# Nanobody variants against HypC

## The starting design

The starting design is a 126-residue nanobody directed at the bacterial hydrogenase maturation factor HypC. All structures and binding outcomes described here are computed predictions, and none comes from an assay.

Target sequence: MCLAIPGKIVEFEEKNGIRIGKVDFGGVTRQVFLDFVPEARVDDFVLVHVGFAISRLDEAEAERTYRALESMGVLDEEPGGGPGPEPDPTR

Starting nanobody: QVQLVESGGGLVQPGGSLRLSCVASGFSDSYSGTYAMGWFRQAPGKEREGLSRILIGSGDVTSYSDSVKGRFTISRDNAKNTVYLQMNSLKPEDTAVYYCARADAEDINENAFPYWGQGTQVTVSS

Here is the predicted structure of the unmutated complex.
């Protein structure tokens, strides 16, 4: 389905019982539900699955997770998800 | 048409128990299979408060606010598109309208919980 990706909380707010944070994924920020990690604060790292932060990571855990994802090639390819790669790369 | 319908509210004495149900209908199984449902409440004159949430499709991760932890339990029926809130040891300060809400994975970047029920009244009074 979707990968769980580490990101860093840049800011958050709690409003009407909902915690939403802005999370930085290496230069791209997105809004993320923080309700499942009530202990997380600005500058903490979180593991994010489909827009939900599911666990808090310390910096070493985030680095290890990032390196694992990088070694699997999942961070540097977007053959169909992003701007669709050329279907025939013999190009 | 998507819909969330809460039920199970009512009048109960302090120390009593209630079980709320939230039945979801009209949601497509073509979404990612991962979604959040949650229970919220709003008492007169107060801001809406998040109580409990469950992330379905990824091991059923749950979360509780400090005000209800240990007294309230969120659960689901995997066959009936229904989420429950078991409320024990109820206190007068638990009096509120209780809402069920849902956020699908595909919609989450727009709002924390874009889908809400109409609410069910819970009154805790002697």
């Amino acid at each position: 389905m979707c990968l769980a990706i580490p990101g860093k909380i840049v800011e958050f707010e709690e409003k009407n019982g909902i915690r939403i944070g802005k999370v930085d994924f290496g230069g791209v920020t997105r809004q993320v539900f923080l309700d499942f990690v009530p202990e997380a604060r600005v500058d903490d790292f979180v593991l994010v699955h489909v827009g939900f932060a599911i666990s808090r990571l310390d910096e070493a855990e985030a680095e290890r997770t990032y390196r694992a994802l990088e070694s699997m090639g999942v961070l540097d390819e977007e053959p169909g998800g992003g701007p669709g790669p050329e279907p025939d790369p013999t190009r | 048409q998507v819909q969330l319908v809460e039920s199970g509210g009512g009048l109960v004495q302090p120390g009593g128990s209630l079980r709320l149900s939230c039945v979801a209908s009209g949601f497509s199984d073509s979404y990612s299979g991962t979604y959040a449902m949650g229970w919220f409440r709003q008492a007169p004159g107060k801001e809406r408060e998040g109580l409990s949430r469950i992330l379905i499709g990824s091991g059923d991760v749950t979360s509780y606010s400090d005000s209800v932890k240990g007294r309230f339990t969120i659960s689901r029926d995997n066959a009936k598109n229904t989420v429950y809130l078991q409320m024990n040891s109820l206190k007068p300060e638990d009096t509120a309208v209780y809402y069920c809400a849902r956020a699908d994975a595909e919609d989450i970047n727009e709002n924390a919980f874009p889908y809400w029920g109409q609410g069910t009244q819970v009154t805790v009074s002697s």

Residues are numbered sequentially along each chain, without an antibody numbering scheme. The nanobody sits on a largely hydrophobic surface built around target F33, F36 and F52. From CDR3, A103, I108, A112 and F113 surround target F33, while A36 in CDR1 and L55 in CDR2 lie against target F36 and F52. Framework residues meet target N16, G17 and I18, and binder R53 forms a salt bridge with target D35.

Each candidate is made from the best design so far and compared with it. All mutations are in the binder.

## G33N

G33 in CDR1 has no steady contact with the target. Replacing it with asparagine is predicted to destabilize the complex, and the starting design stays. The candidate cannot be placed reliably on HypC, so no contacts explain the result.

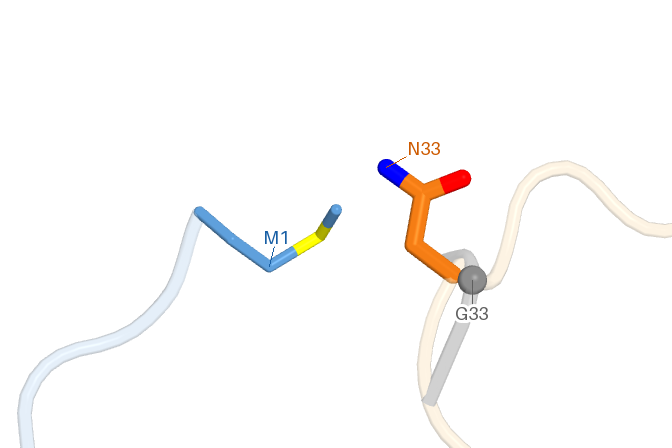
G33N is overlaid on the earlier pose near target M1, with the old residue in gray, the new one in orange and the target in blue. These views use one predicted model apiece and draw its polar contacts as dashes; the description keeps to bonds found in a majority of the models.

## Y35I + R53K

Y35 in CDR1 only grazes target F52. R53 in CDR2 pairs with target D35, lies against F36 and hydrogen bonds to the backbone of G17. Together the mutations are expected to hurt, and both are dropped. The binding geometry is uncertain. Lysine keeps the charge but may fail to span the partners of arginine's broad guanidinium group, although Y35I could also be responsible.

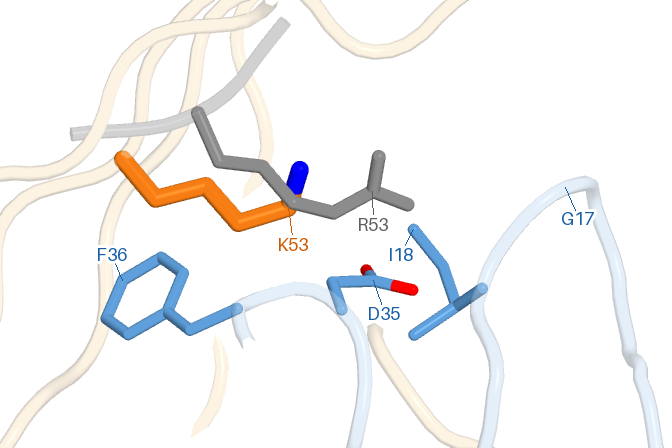
R53K is shown with target G17, I18, D35 and F36.

## S58Y + A112P

S58 in CDR2 makes marginal contact with target H49, and A112 in CDR3 rests on target I18, I20 and F33. This pair is predicted to stabilize the complex, and both mutations carry forward.

Y58 now lies against target H49 and I54, while P112 keeps the partners of the alanine. The aromatic ring plausibly covers strand surface that serine cannot reach, and proline may stiffen CDR3 in its bound shape. Their separate contributions are unknown.

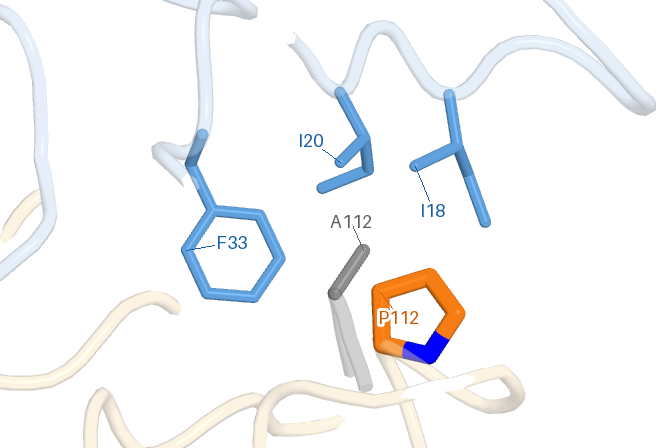
A112P is shown with target I18, I20 and F33.

## A105Q + P112L

Both sites are in CDR3, where A105 touches target V50 and F52, and P112 touches target I18, I20 and F33. The predicted effect is destabilizing, so the candidate is set aside. No dependable pose emerges. Either larger side chain could crowd a closely fitted loop, and leucine also gives up proline's backbone restraint.

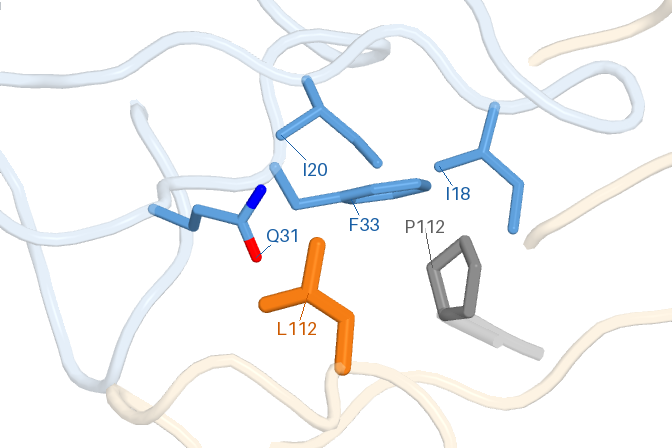
P112L appears beside target I18, I20, Q31 and F33.

## T34V + N109Y

T34 in CDR1 hydrogen bonds to target H49 and also contacts V50 and F52. N109 in CDR3 just brushes target Q31. Changing both is expected to hurt, and neither change is kept. The new contacts are unresolved. Valine resembles threonine in shape but lacks the hydroxyl for a side-chain hydrogen bond, and the bulk of Y109 is another possible cause.

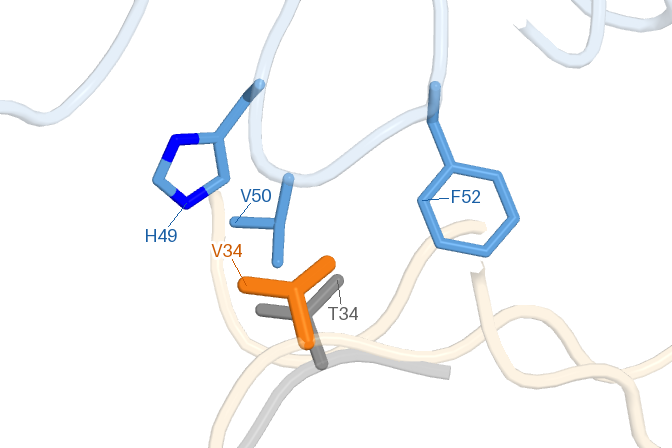
T34V is drawn with target H49, V50 and F52.

## I54M + Y58Q

In CDR2, binder I54 has only slight contact with target F36, whereas Y58 covers target H49 and I54. The mutations are predicted to destabilize the complex and are discarded. With no trustworthy pose, loss of the flat ring at position 58 is a reasonable explanation, but its effect cannot be separated from that of the methionine.

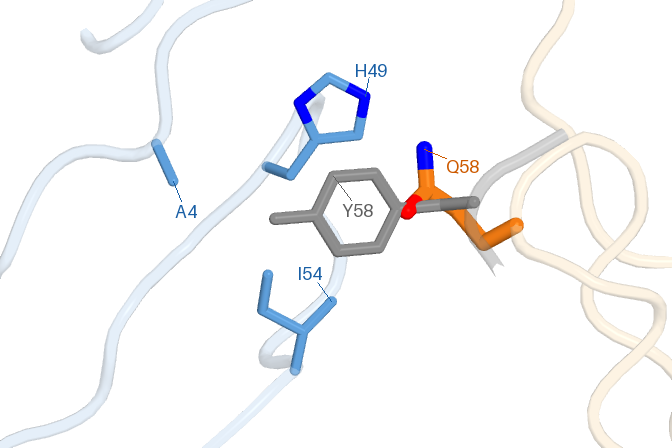
Y58Q is shown near target A4, H49 and I54.

## T34D + Y58L

T34 and Y58 both contact target H49, with T34 also reaching target V50 and F52 and Y58 reaching target I54. The best design so far stays, because this combination is expected to hurt. Its placement is uncertain. Aspartate may be costly to bury beside nonpolar residues, and leucine may cover the histidine less well than a ring does.

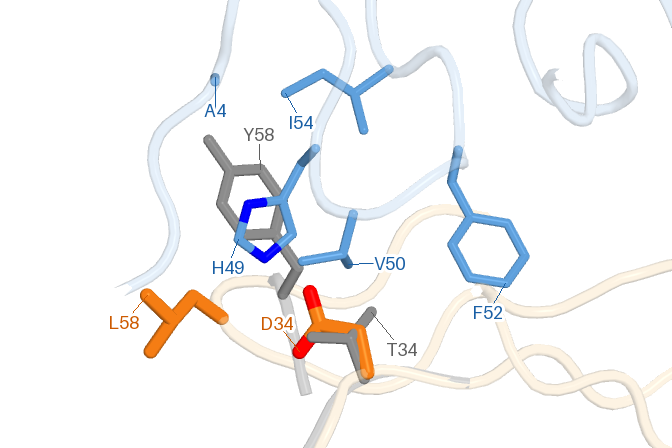
T34D + Y58L is overlaid on the earlier pose with target A4, H49, V50, F52 and I54.

## V61T

V61 in CDR2 rests against target F36. Threonine is predicted to leave the stability of the complex about the same, and valine is retained. T61 still touches F36, which suggests that a similar branched shape preserves this contact and that the hydroxyl adds little.

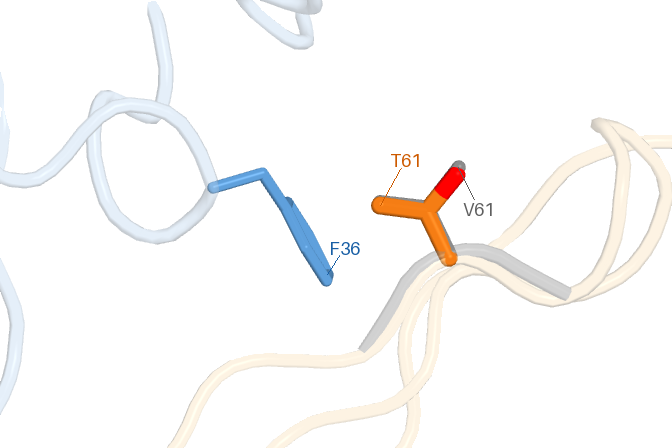
V61T is shown beside target F36, with the earlier binder overlaid on the new pose.

## R53G

R53 links the backbone of target G17 with target D35 and F36. Removing its side chain is predicted to destabilize the complex, so arginine stays. The model offers no reliable arrangement for this candidate, but glycine cannot supply the salt bridge, the side-chain hydrogen bond or the packing, which probably accounts for the loss.

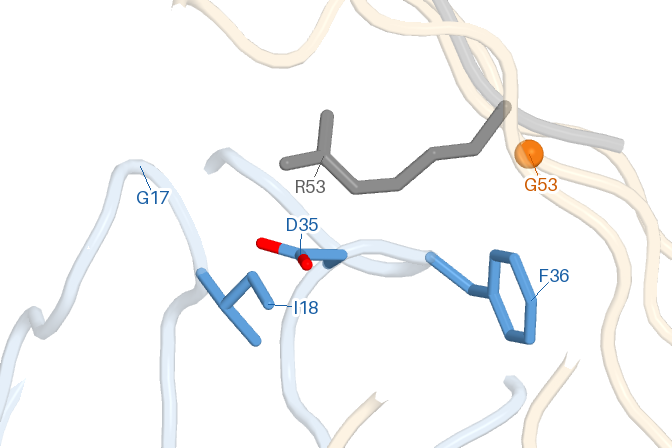
R53G is drawn with target G17, I18, D35 and F36.

## G33N + A36Y

In CDR1, G33 still lacks a steady partner, and A36 touches target F36 and F52. The two mutations are expected to help, and the candidate becomes the best design so far.

Y36 keeps the alanine's partners, adds target F33 and D35, and hydrogen bonds to D35. N33 makes no lasting contact. Tyrosine seems well suited to an aromatic patch bordered by a carboxylate, and G33N alone was unfavorable in the starting design. However, A36Y is not tested alone, so the gain belongs to the pair.

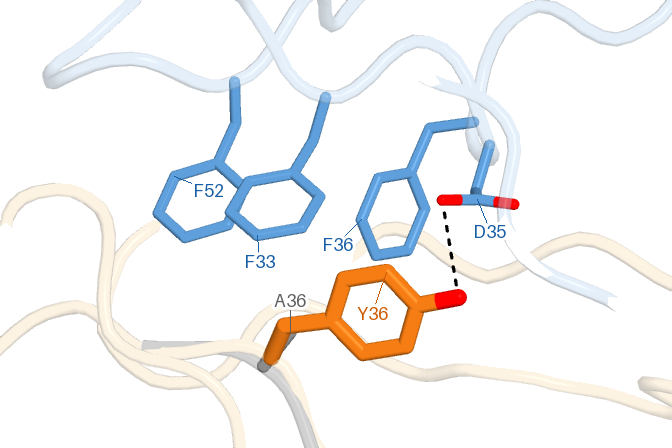
A36Y is shown among target F33, D35, F36 and F52.

## V61L

The target partner of V61 is still F36. Leucine at this position is predicted to stabilize the complex and is carried forward. L61 holds on to F36 and also reaches target I54, against which binder Y58 already lies. Since the valine-sized threonine made little difference, the benefit probably comes from longer nonpolar reach.

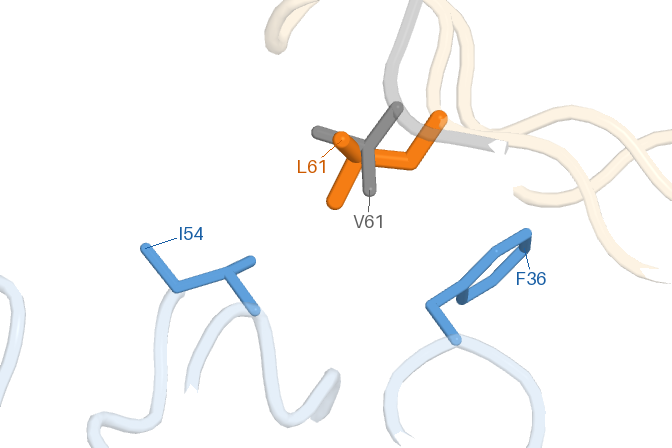
V61L appears with target F36 and I54.

## I108A

I108 in CDR3 now lies across target I20, Q31, V32 and F33. Shortening it to alanine is expected to hurt substantially, and isoleucine is kept.

A108 still touches Q31, V32 and F33 and makes a backbone hydrogen bond to Q31, but it loses I20. Nearby, binder D107 gains contact with target F33, and binder N109 hydrogen bonds to the backbone of target Q31. These additions apparently cannot replace the hydrophobic bulk that reaches I20.

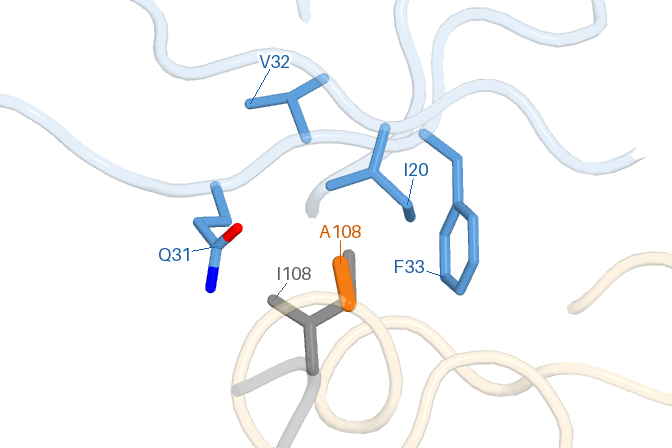
I108A is shown with target I20, Q31, V32 and F33.

## L55P + Y58L

In CDR2, L55 lies against target F36 and F52, and Y58 against target H49 and I54. Strong destabilization is predicted, and the candidate is dropped. It has no well-defined pose. Proline could distort the CDR2 backbone, while leucine removes the ring at position 58, and either may contribute.

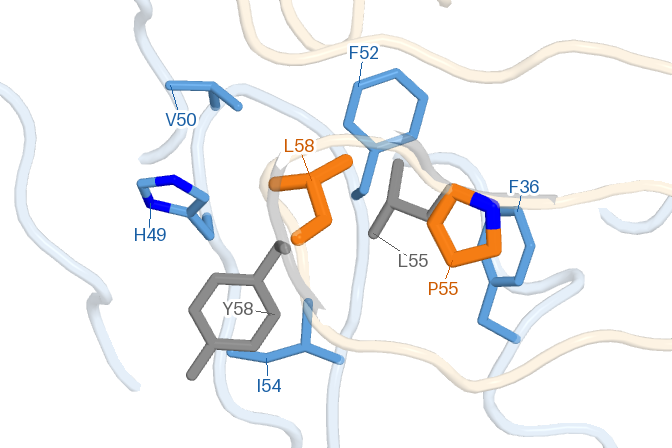
L55P + Y58L is overlaid on the earlier pose with target F36, H49, V50, F52 and I54.

## L55I + A105Y

L55 contacts target F36 and F52, while A105 now fits against target F33, G51 and F52. These mutations are expected to hurt greatly and are not retained. The new interface cannot be modelled with confidence. Tyrosine may be too large for the space at position 105, in line with the earlier glutamine candidate, but neither substitution is isolated.

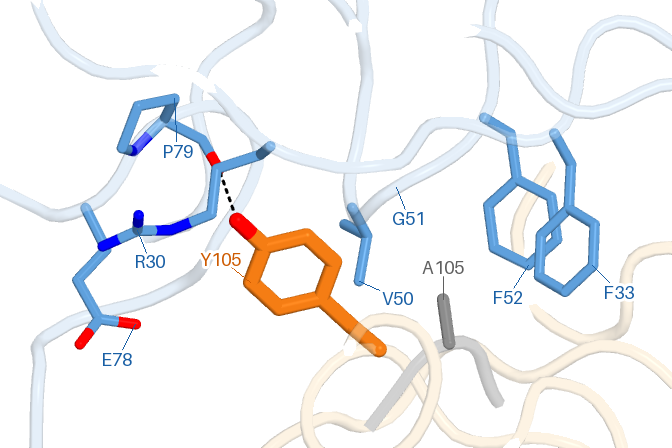
A105Y is drawn with nearby target residues, including F33, V50, G51 and F52.

## L55I + Y58F

L55 meets target F36 and F52, and Y58 meets target H49 and I54. The pair is predicted to destabilize the complex strongly, leaving the best design so far in place.

I55 and F58 touch the same residues as before, so the contacts do not explain the loss. The shifted branch at position 55 or the missing hydroxyl at position 58 may matter, even though both substitutions are chemically conservative.

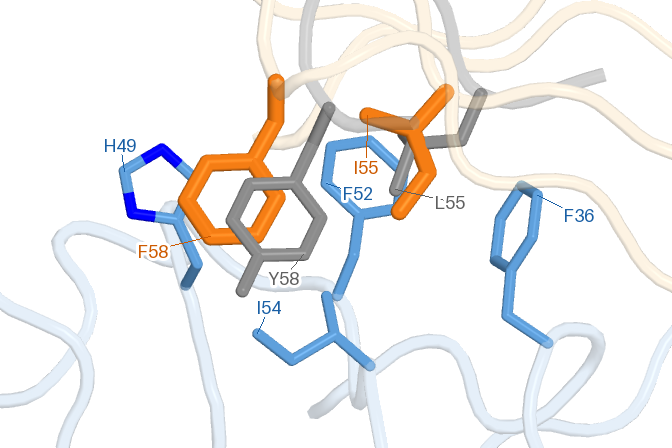
L55I + Y58F is shown with target F36, H49, F52 and I54.

## R53N

In the best design so far, R53 hydrogen bonds to the backbone of target G17 and lies against D35 and F36, now without the salt bridge. Asparagine is expected to hurt considerably and is rejected.

N53 retains only F36, and binder A105 loses its contact with target F52. The shorter side chain apparently cannot bridge the two target loops. Together with the lysine and glycine candidates, this suggests that arginine's reach and hydrogen-bond geometry matter beyond its charge.

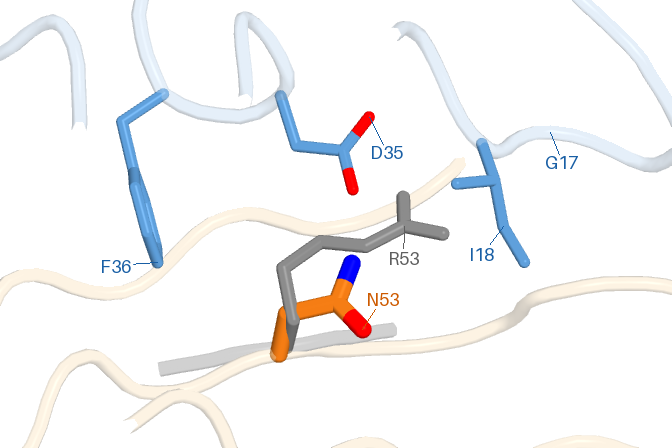
R53N appears with target G17, I18, D35 and F36.

## Y58D

Y58 lies over target H49 and I54. Aspartate is predicted to destabilize the complex severely, so tyrosine stays. D58 scarcely reaches H49 and loses I54, and binder T34 no longer touches target F52. A short, charged side chain probably leaves this partly nonpolar surface uncovered and loosens the neighboring CDR1 fit.

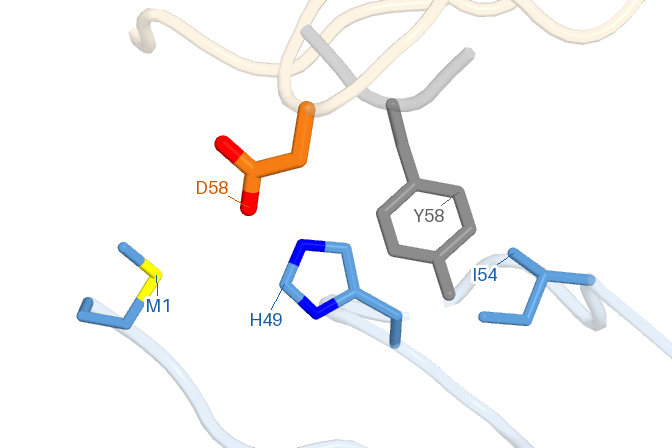
Y58D is shown with target M1, H49 and I54.

## The best design: G33N + A36Y + S58Y + V61L + A112P

The best design overall is the V61L candidate, which carries these five mutations. It is predicted to form a far more stable complex than the starting design, and its interface is modelled with confidence.

Final nanobody: QVQLVESGGGLVQPGGSLRLSCVASGFSDSYSNTYYMGWFRQAPGKEREGLSRILIGYGDLTSYSDSVKGRFTISRDNAKNTVYLQMNSLKPEDTAVYYCARADAEDINENPFPYWGQGTQVTVSS

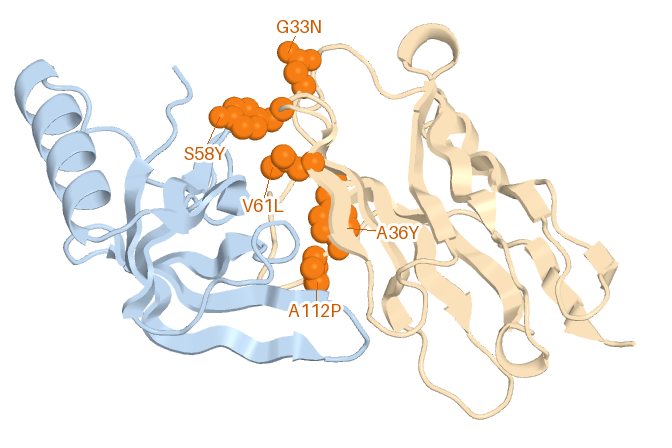
The whole final complex is shown with HypC in pale blue, the nanobody in pale orange and the side chains that differ from the start as orange spheres.

## What HypC wants from a binder

The predictions favor close hydrophobic coverage of target F33, F36 and F52. Binder Y36 touches all three and offers a hydrogen bond to target D35, while L55 covers F36 and F52. Tyrosine at position 58 and leucine at 61 extend the interface to target I54, with the tyrosine also covering H49.

In CDR3, the favored arrangement has a bulky nonpolar residue at 108 that reaches target I20, a small alanine at 105, and P112 and F113 against target F33. Among polar contacts, the predictions favor arginine at 53 to span target G17 and D35. Threonine remains preferred at 34, though that evidence comes only from paired mutations.

The predictions argue most directly against shortening R53 or I108 and against aspartate at 58. Paired mutations also suggest caution with larger residues at 105 and 112 and with any replacement of L55 or Y58, even one that preserves the same contacts.